Interviewer: The target is an RNA 2',3'-cyclic phosphodiesterase from Nitrosopumilus: MRVFVAAGITDAEVIGSIKRLQSELGIDARPVAPENLHFTLQFLGEIAEVSQVIEALRDIKFDAFDVALKGVGMFPGSGPPRTVWIGADDGGRLSGLAKSVEAALAPLGFCRDRPFVPHLTVFRVKKKAGKTRDKLDGMGSVSFGVQHVAQIKLKSSALNPEGSTYSDLWESGT

The starting design is a 77-residue minibinder: NDLEELKRLIKEDEDVEDNFRDYYFDAVGPEDGGYREEDAIDVAKELLEVMRQKYKRDFDVSAEEFAELARELFENQ

The two are predicted to dock like this:
């Protein structure tokens, strides 16, 4: 199964503001379902057994913090976009959490190939989509509320002909 | 051959093509952080199995051949 470490989106006001964006922005893209909204902290790839990963993640301790969801961006940054995402204005705290995850999982052989960039994917842009980039002009400072981050999750993704489905494998406790 | 048939079937259905493209780049995409390109073979195995199930066919294509096709379809367009 393909697995990743995530911080979920649970704040009702945040979810409401994202759903409004998804319904009102007239781009030819598939919206991410509310239950699938997350920040990916580290993608682990294909693994057969998750028990050692869960034990390593269980040892992570961090103080809860708030993430201001602000600004709309796209990947890739130039040319035809594949995703539309919301940024984080949090003083680097998600990046700090991602470093703690990386450090905990490094003994198991997991490493990060690319710099961590906090982003919350909200749309997946269709290949034939037209003027996506133009419709996002001026949205670099739009606010979507504040998400409180107090736990991390281990999630899996599976592909069906109809798209990706996510499942929660584990979450940290209080 | 079965590789060209897979290419045709993926491109014929825009929803399949878009879903496969999204899954591919989530796994191996450089902009999302943390990915290794060596995962491309594993992703290709998953995509190929989805095609086998969808069309109920034993496409005679290796994961390595399909990984090259996926790169051509999604990265080099």

What does the site look like?

Designer: The target's strands and loops present basic residues, including Arg2, Arg30, Arg82, Arg124 and Lys126, among hydrophobic Phe43, Phe75 and Leu159. The binder faces them with helices 2 and 3 and the connecting loop. All structures and binding effects here are computed predictions, not experimental measurements.

Interviewer: The starting design is our baseline. What do E17Y and D32E do in the first round?

Designer: They give a better predicted binder, which becomes the baseline. On helix 2, Tyr17 keeps contact with the target's Lys127 but gives up the salt bridge. Loop residue 32 shifts its light touch from target His119 to Phe43, and binder Asn19 gains a hydrogen bond to target Arg30. Neither substitution can be credited alone.

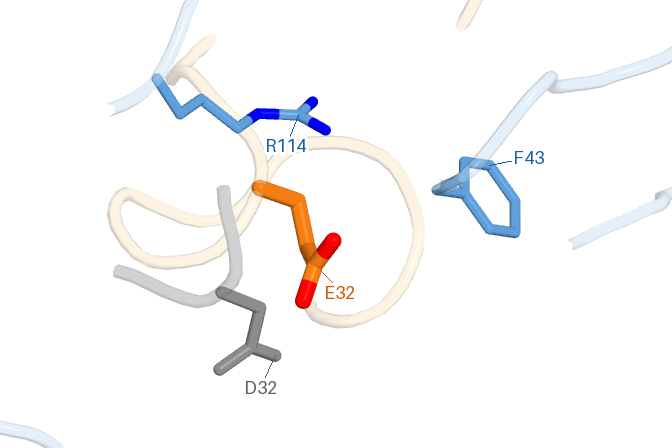
D32E near target Phe43 and Arg114, with the old side chain overlaid in gray, the new one in orange and target residues in blue. Here and below, any dashes link polar atoms that lie close in one sampled model; the description keeps to bonds found in a majority of the models.

Interviewer: What about N19T, E31M, L47V and V50Y?

Designer: That is a poorer predicted binder. Met31 reaches the target's Trp85 and His119 but forfeits a salt bridge to Arg82, while Thr19 loses the hydrogen bond to target Arg30. The added nonpolar contact may not repay those polar losses.

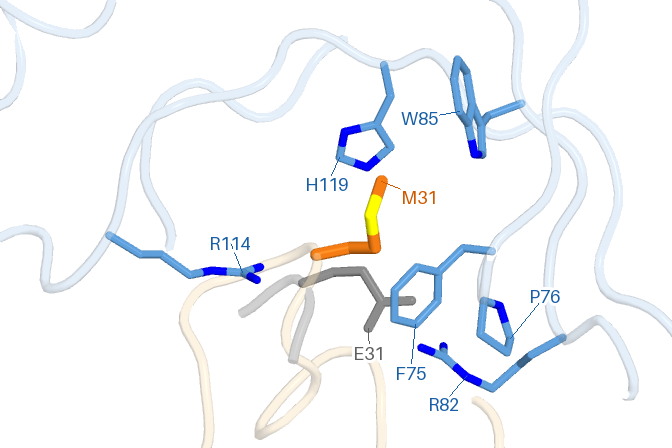
E31M among target Phe75, Arg82, Trp85 and His119.

Interviewer: And D18F, F25D and P31 in place of glutamate, or E31P?

Designer: Together they are predicted to be advantageous, and all are kept. Phe18 lies against the target's Arg30 and Lys126, whose long side chains can support a ring. Asp25 turns a simple contact with target Arg82 into a salt bridge, apparently taking over from Glu31, while Pro31 meets target Pro76.

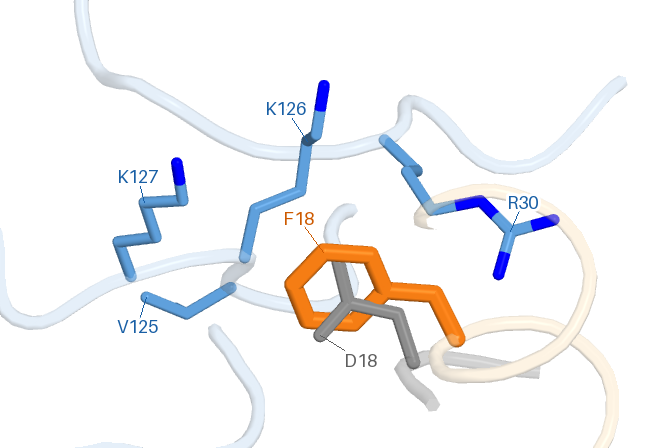
D18F beside target Arg30, Lys126 and Lys127.

Interviewer: How do D26Y, R36Y, D42M and Q77W fare?

Designer: They are predicted to be severely damaging. The binder cannot be placed reliably, so there are no new contacts to interpret. In the baseline, Asp26 and Arg36 form salt bridges with the target's Arg124 and Asp113, and removing both is a plausible cause.

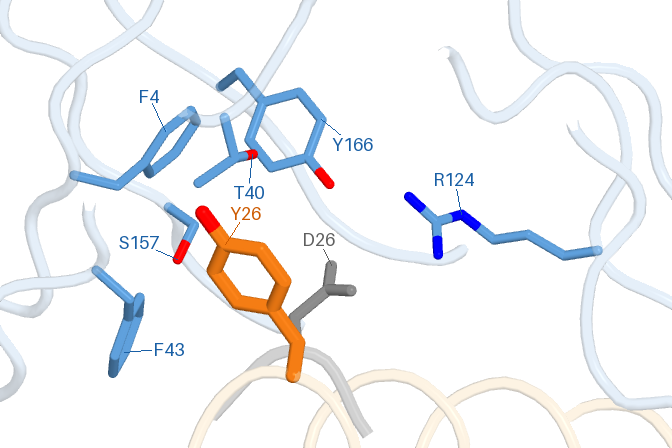
D26Y with target Phe43, Arg124 and Tyr166.

Interviewer: What does D39S do alone?

Designer: It is predicted to be tolerated, with no clear change, so the baseline stays. Asp39, on helix 3, only grazes the target's Arg2, and serine makes no lasting contact. There seems to be little to lose.

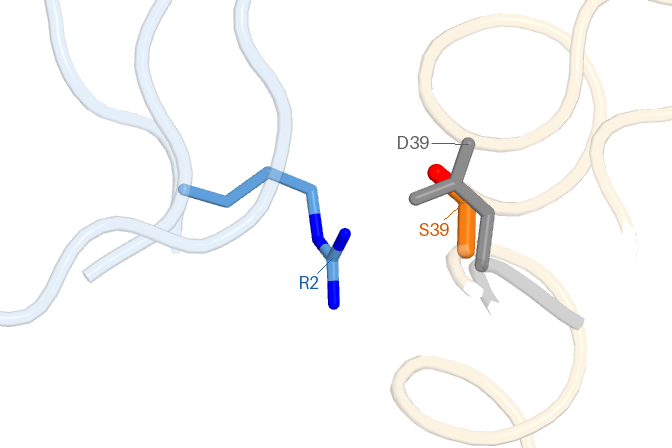
D39S near target Arg2.

Interviewer: Next come F18D, Y23M, P31M and D42E.

Designer: The result is a much poorer predicted binder. Tyr23 spans the target's Arg2, Ser157, Ala158 and Leu159; of these, methionine retains only Leu159. Asp18 also gives up the ring's contact with target Arg30. Losing two aromatic side chains from helix 2 probably matters, though the other substitutions may contribute.

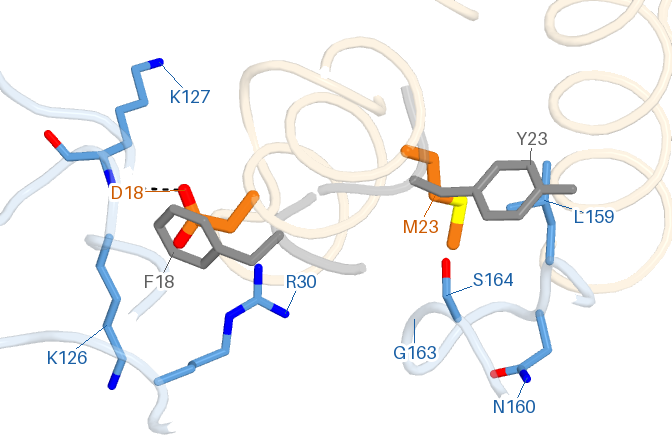
Y23M and F18D with target Arg30, Lys126, Leu159 and Gly163.

Interviewer: What happens with R21E and D42N?

Designer: The pair is predicted to be very damaging, and no dependable placement emerges. In the baseline, Arg21 hydrogen-bonds to the backbone of target Val125, whereas Asp42 has only glancing contacts. Glutamate's side chain cannot donate such a bond, making R21E the likelier cause.

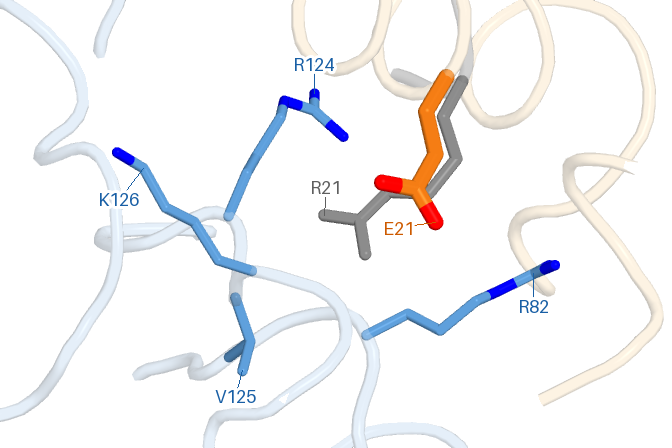
R21E near target Arg82, Arg124 and Val125.

Interviewer: And F20L, D22N, D26T and E32V?

Designer: They make a poorer predicted binder. Leu20 still meets the target's Leu159, but Asn22 loses the salt bridge to target Arg30, and Thr26 loses both the bridge to Arg124 and the hydrogen bond to Tyr166. Neutral side chains appear less suited to this basic patch.

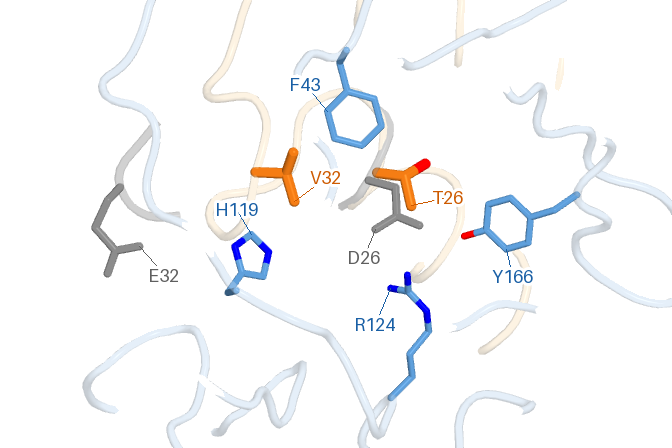
E32V and D26T with target Phe43, His119, Arg124 and Tyr166.

Interviewer: How about Y35K, I41V, D42N and R57E?

Designer: These are predicted to be tolerated, without a gain, and are not kept. Positions 35, 41 and 57 have no persistent target contact before or after, and Asn42 just brushes target Arg2. Tolerance of D42N here strengthens the case against R21E in the earlier pair.

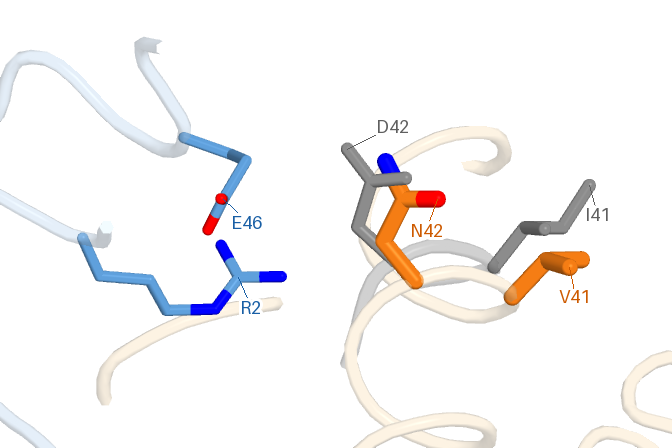
D42N and I41V with target Arg2 and Glu46.

Interviewer: What does F18D do by itself?

Designer: It is predicted to be damaging. Aspartate recovers a hydrogen bond to the backbone of target Lys127, but the ring's contact with Arg30 disappears, as does binder Glu14's salt bridge to target Lys126. This isolates a preference for phenylalanine, even in basic surroundings that might seem to invite an acid.

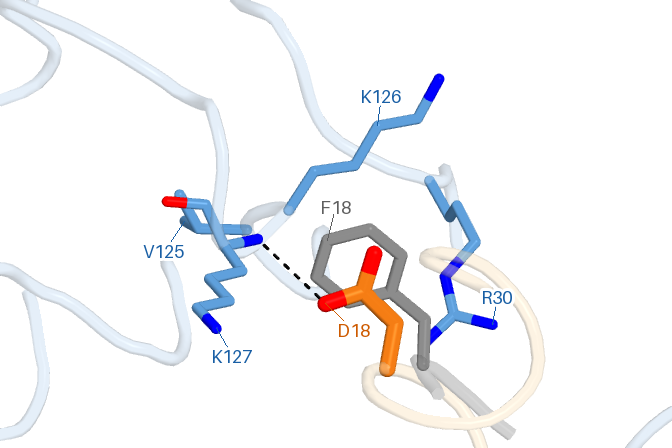
F18D beside target Arg30, Lys126 and Lys127.

Interviewer: And E14Y?

Designer: It yields a poorer predicted binder. Tyr14 rests against the target's Lys126 and Lys127 and hydrogen-bonds to the latter's backbone, but sacrifices the Lys126 salt bridge. Binder Phe18 and Asp22 also lose their polar links to target Arg30, so the cost may spread along helix 2.

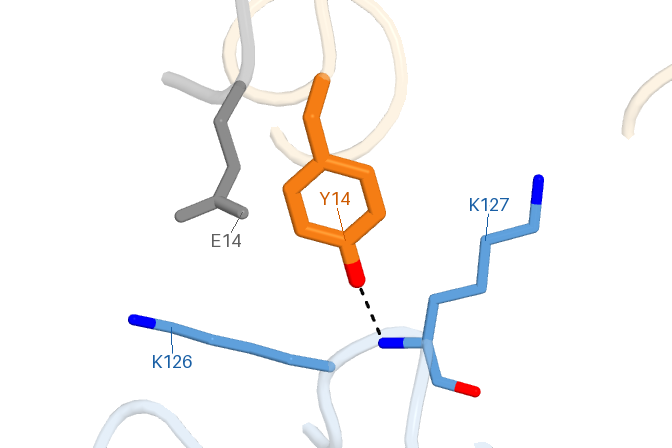
E14Y beside target Lys126 and Lys127.

Interviewer: What comes of D26W, E32L and G33Y?

Designer: The set is predicted to be damaging. Trp26 touches the target's Arg2, Phe4, Phe43 and Ser157, while Leu32 and Tyr33 meet target Phe75 and Arg114. That extra surface apparently fails to replace lost polar links, including Asp26's to target Arg124 and Tyr166.

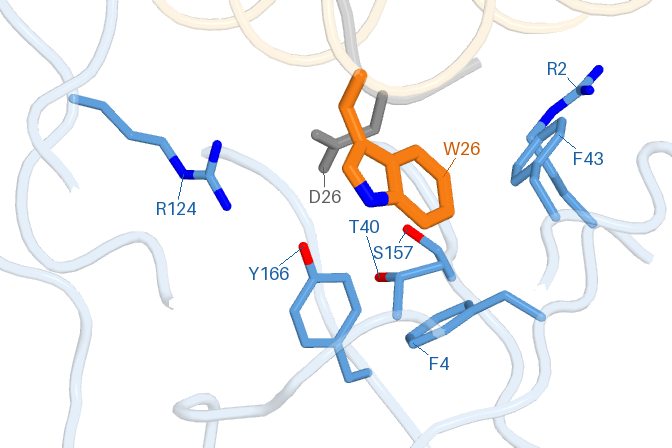
D26W among target Arg2, Phe4, Phe43, Arg124 and Tyr166.

Interviewer: Take R21E, V43Y, L47N and Q77D.

Designer: That design is a far poorer predicted binder. It sits differently on the target, with Glu21 against target Phe75 and Thr83 and the bond to Val125 gone. Both designs carrying R21E lose the baseline's placement, suggesting that Arg21 helps position helix 2.

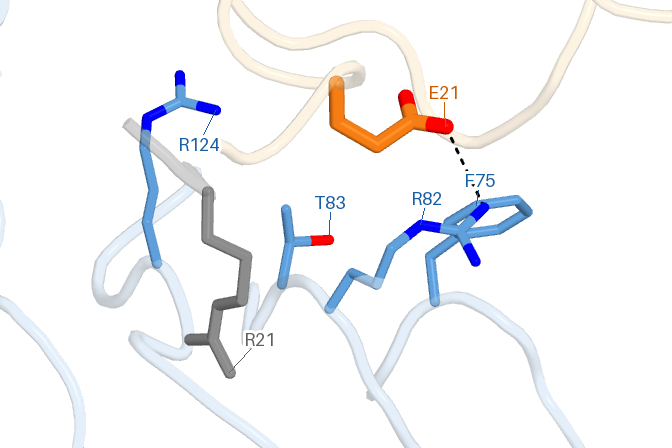
R21E with target Phe75, Arg82, Thr83 and Arg124.

Interviewer: What about D39E?

Designer: It gives a much better predicted binder and becomes the baseline. Where aspartate only skims target Arg2, glutamate forms a salt bridge with it, contacts Phe43 and Gly45, and hydrogen-bonds to the backbone of the target's Glu46. The charge is unchanged, so the reach of one extra methylene is the likely reason. That also fits short aspartate and serine performing alike.

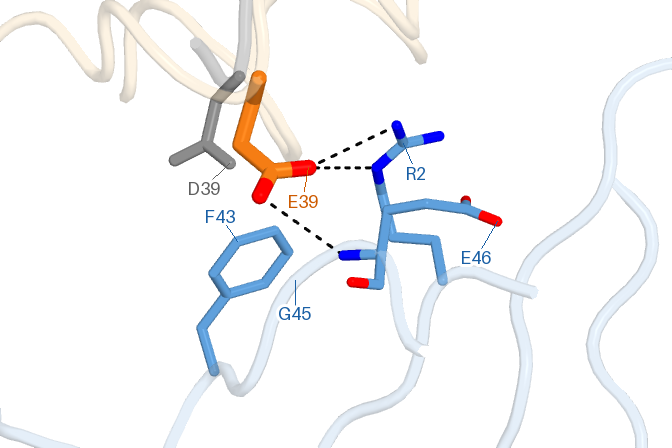
D39E with target Arg2, Phe43, Gly45 and Glu46.

Interviewer: How do A27S, G29K, D42S and L47A compare?

Designer: They are predicted to be advantageous and are carried forward. Ser42 hydrogen-bonds to target Arg2 and removes a negative charge near target Glu46. Ser27 keeps alanine's contact with Arg2, Lys29 has no stable partner, and Ala47 remains at the fringe of target Leu159. Ser42 offers the clearest explanation, but it is not isolated.

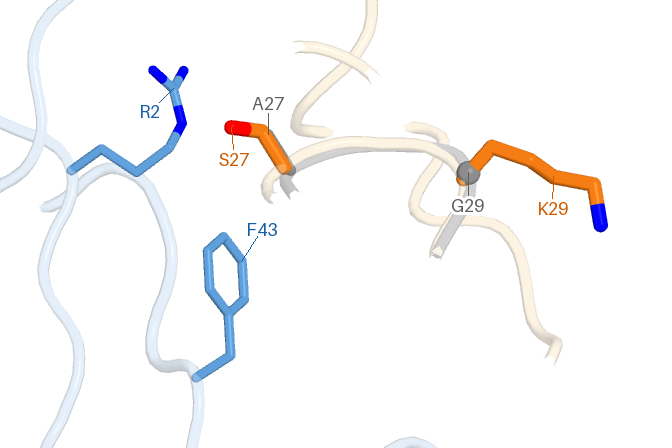
A27S and G29K with target Arg2 and Phe43.

Interviewer: And F20L, Y23F, S27T and E32N?

Designer: This is a poorer predicted binder. Without the hydroxyl, Phe23 loses tyrosine's hydrogen bonds to target Arg2 and the Ser157 backbone, and Leu20 has little contact with target Leu159. Thr27 and Asn32 keep their predecessors' partners, so suspicion falls on the two aromatic positions.

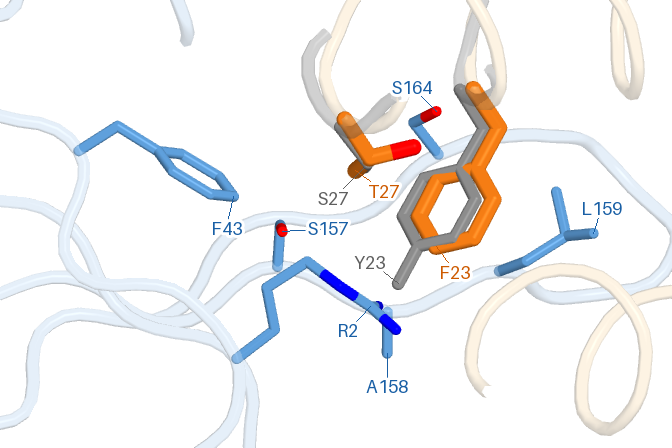
Y23F and S27T near target Arg2, Ser157 and Leu159.

Interviewer: What do D25F and S42D do?

Designer: They are predicted to be strongly damaging. Phe25 still touches target Arg82 but cannot form the salt bridge. Asp42 loses the hydrogen bond to target Arg2 and puts its charge beside target Glu46. Either change, or both, could account for the drop.

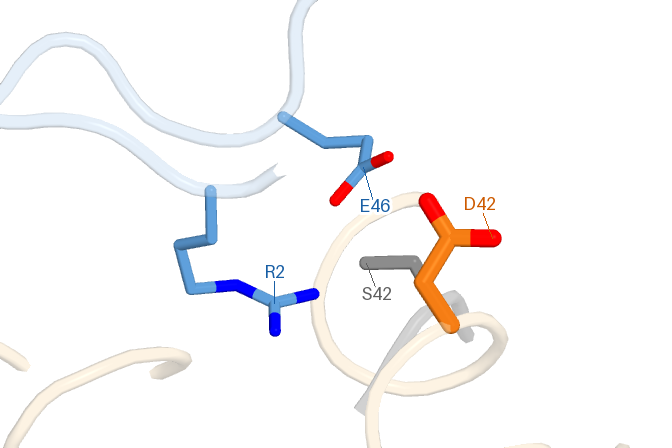
S42D near target Arg2 and Glu46.

Interviewer: Which design is best overall?

Designer: The baseline from round fifteen, a far better predicted binder than the start, with a confidently modelled interface. It carries E17Y, D18F, F25D, A27S, G29K, E31P, D32E, D39E, D42S and L47A.

Its sequence is: NDLEELKRLIKEDEDVYFNFRDYYDDSVKPPEGGYREEEAISVAKEALEVMRQKYKRDFDVSAEEFAELARELFENQ

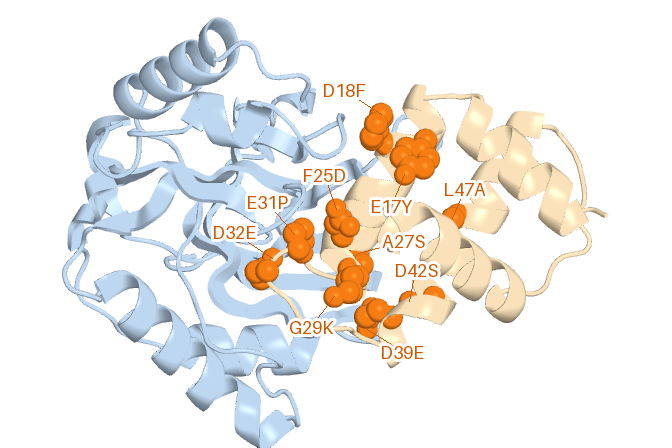
The final complex, with the target pale blue, the binder pale orange and side chains that differ from the start as orange spheres.

Interviewer: So what does this target want from a binder?

Designer: The predictions favor acids that reach its basic residues: binder Glu14 to Lys126, Asp22 to Arg30, Asp25 to Arg82, Asp26 to Arg124 and Glu39 to Arg2. They also favor binder Phe18 against Arg30 and Lys126, Phe20 against Leu159, and Tyr23, with its hydroxyl, beside Arg2 and Ser157. Binder Arg21 supplies a hydrogen bond to the Val125 backbone, Arg36 pairs with Asp113, and small, neutral Ser42 suits the space near Arg2.

Single substitutions support the choices at 14, 18 and 39, while the rest are inferred from combinations. The predictions argue against trading salt bridges for bulk, reversing the charge at 21, shortening Glu39, or placing an acid at 42 beside the target's Glu46.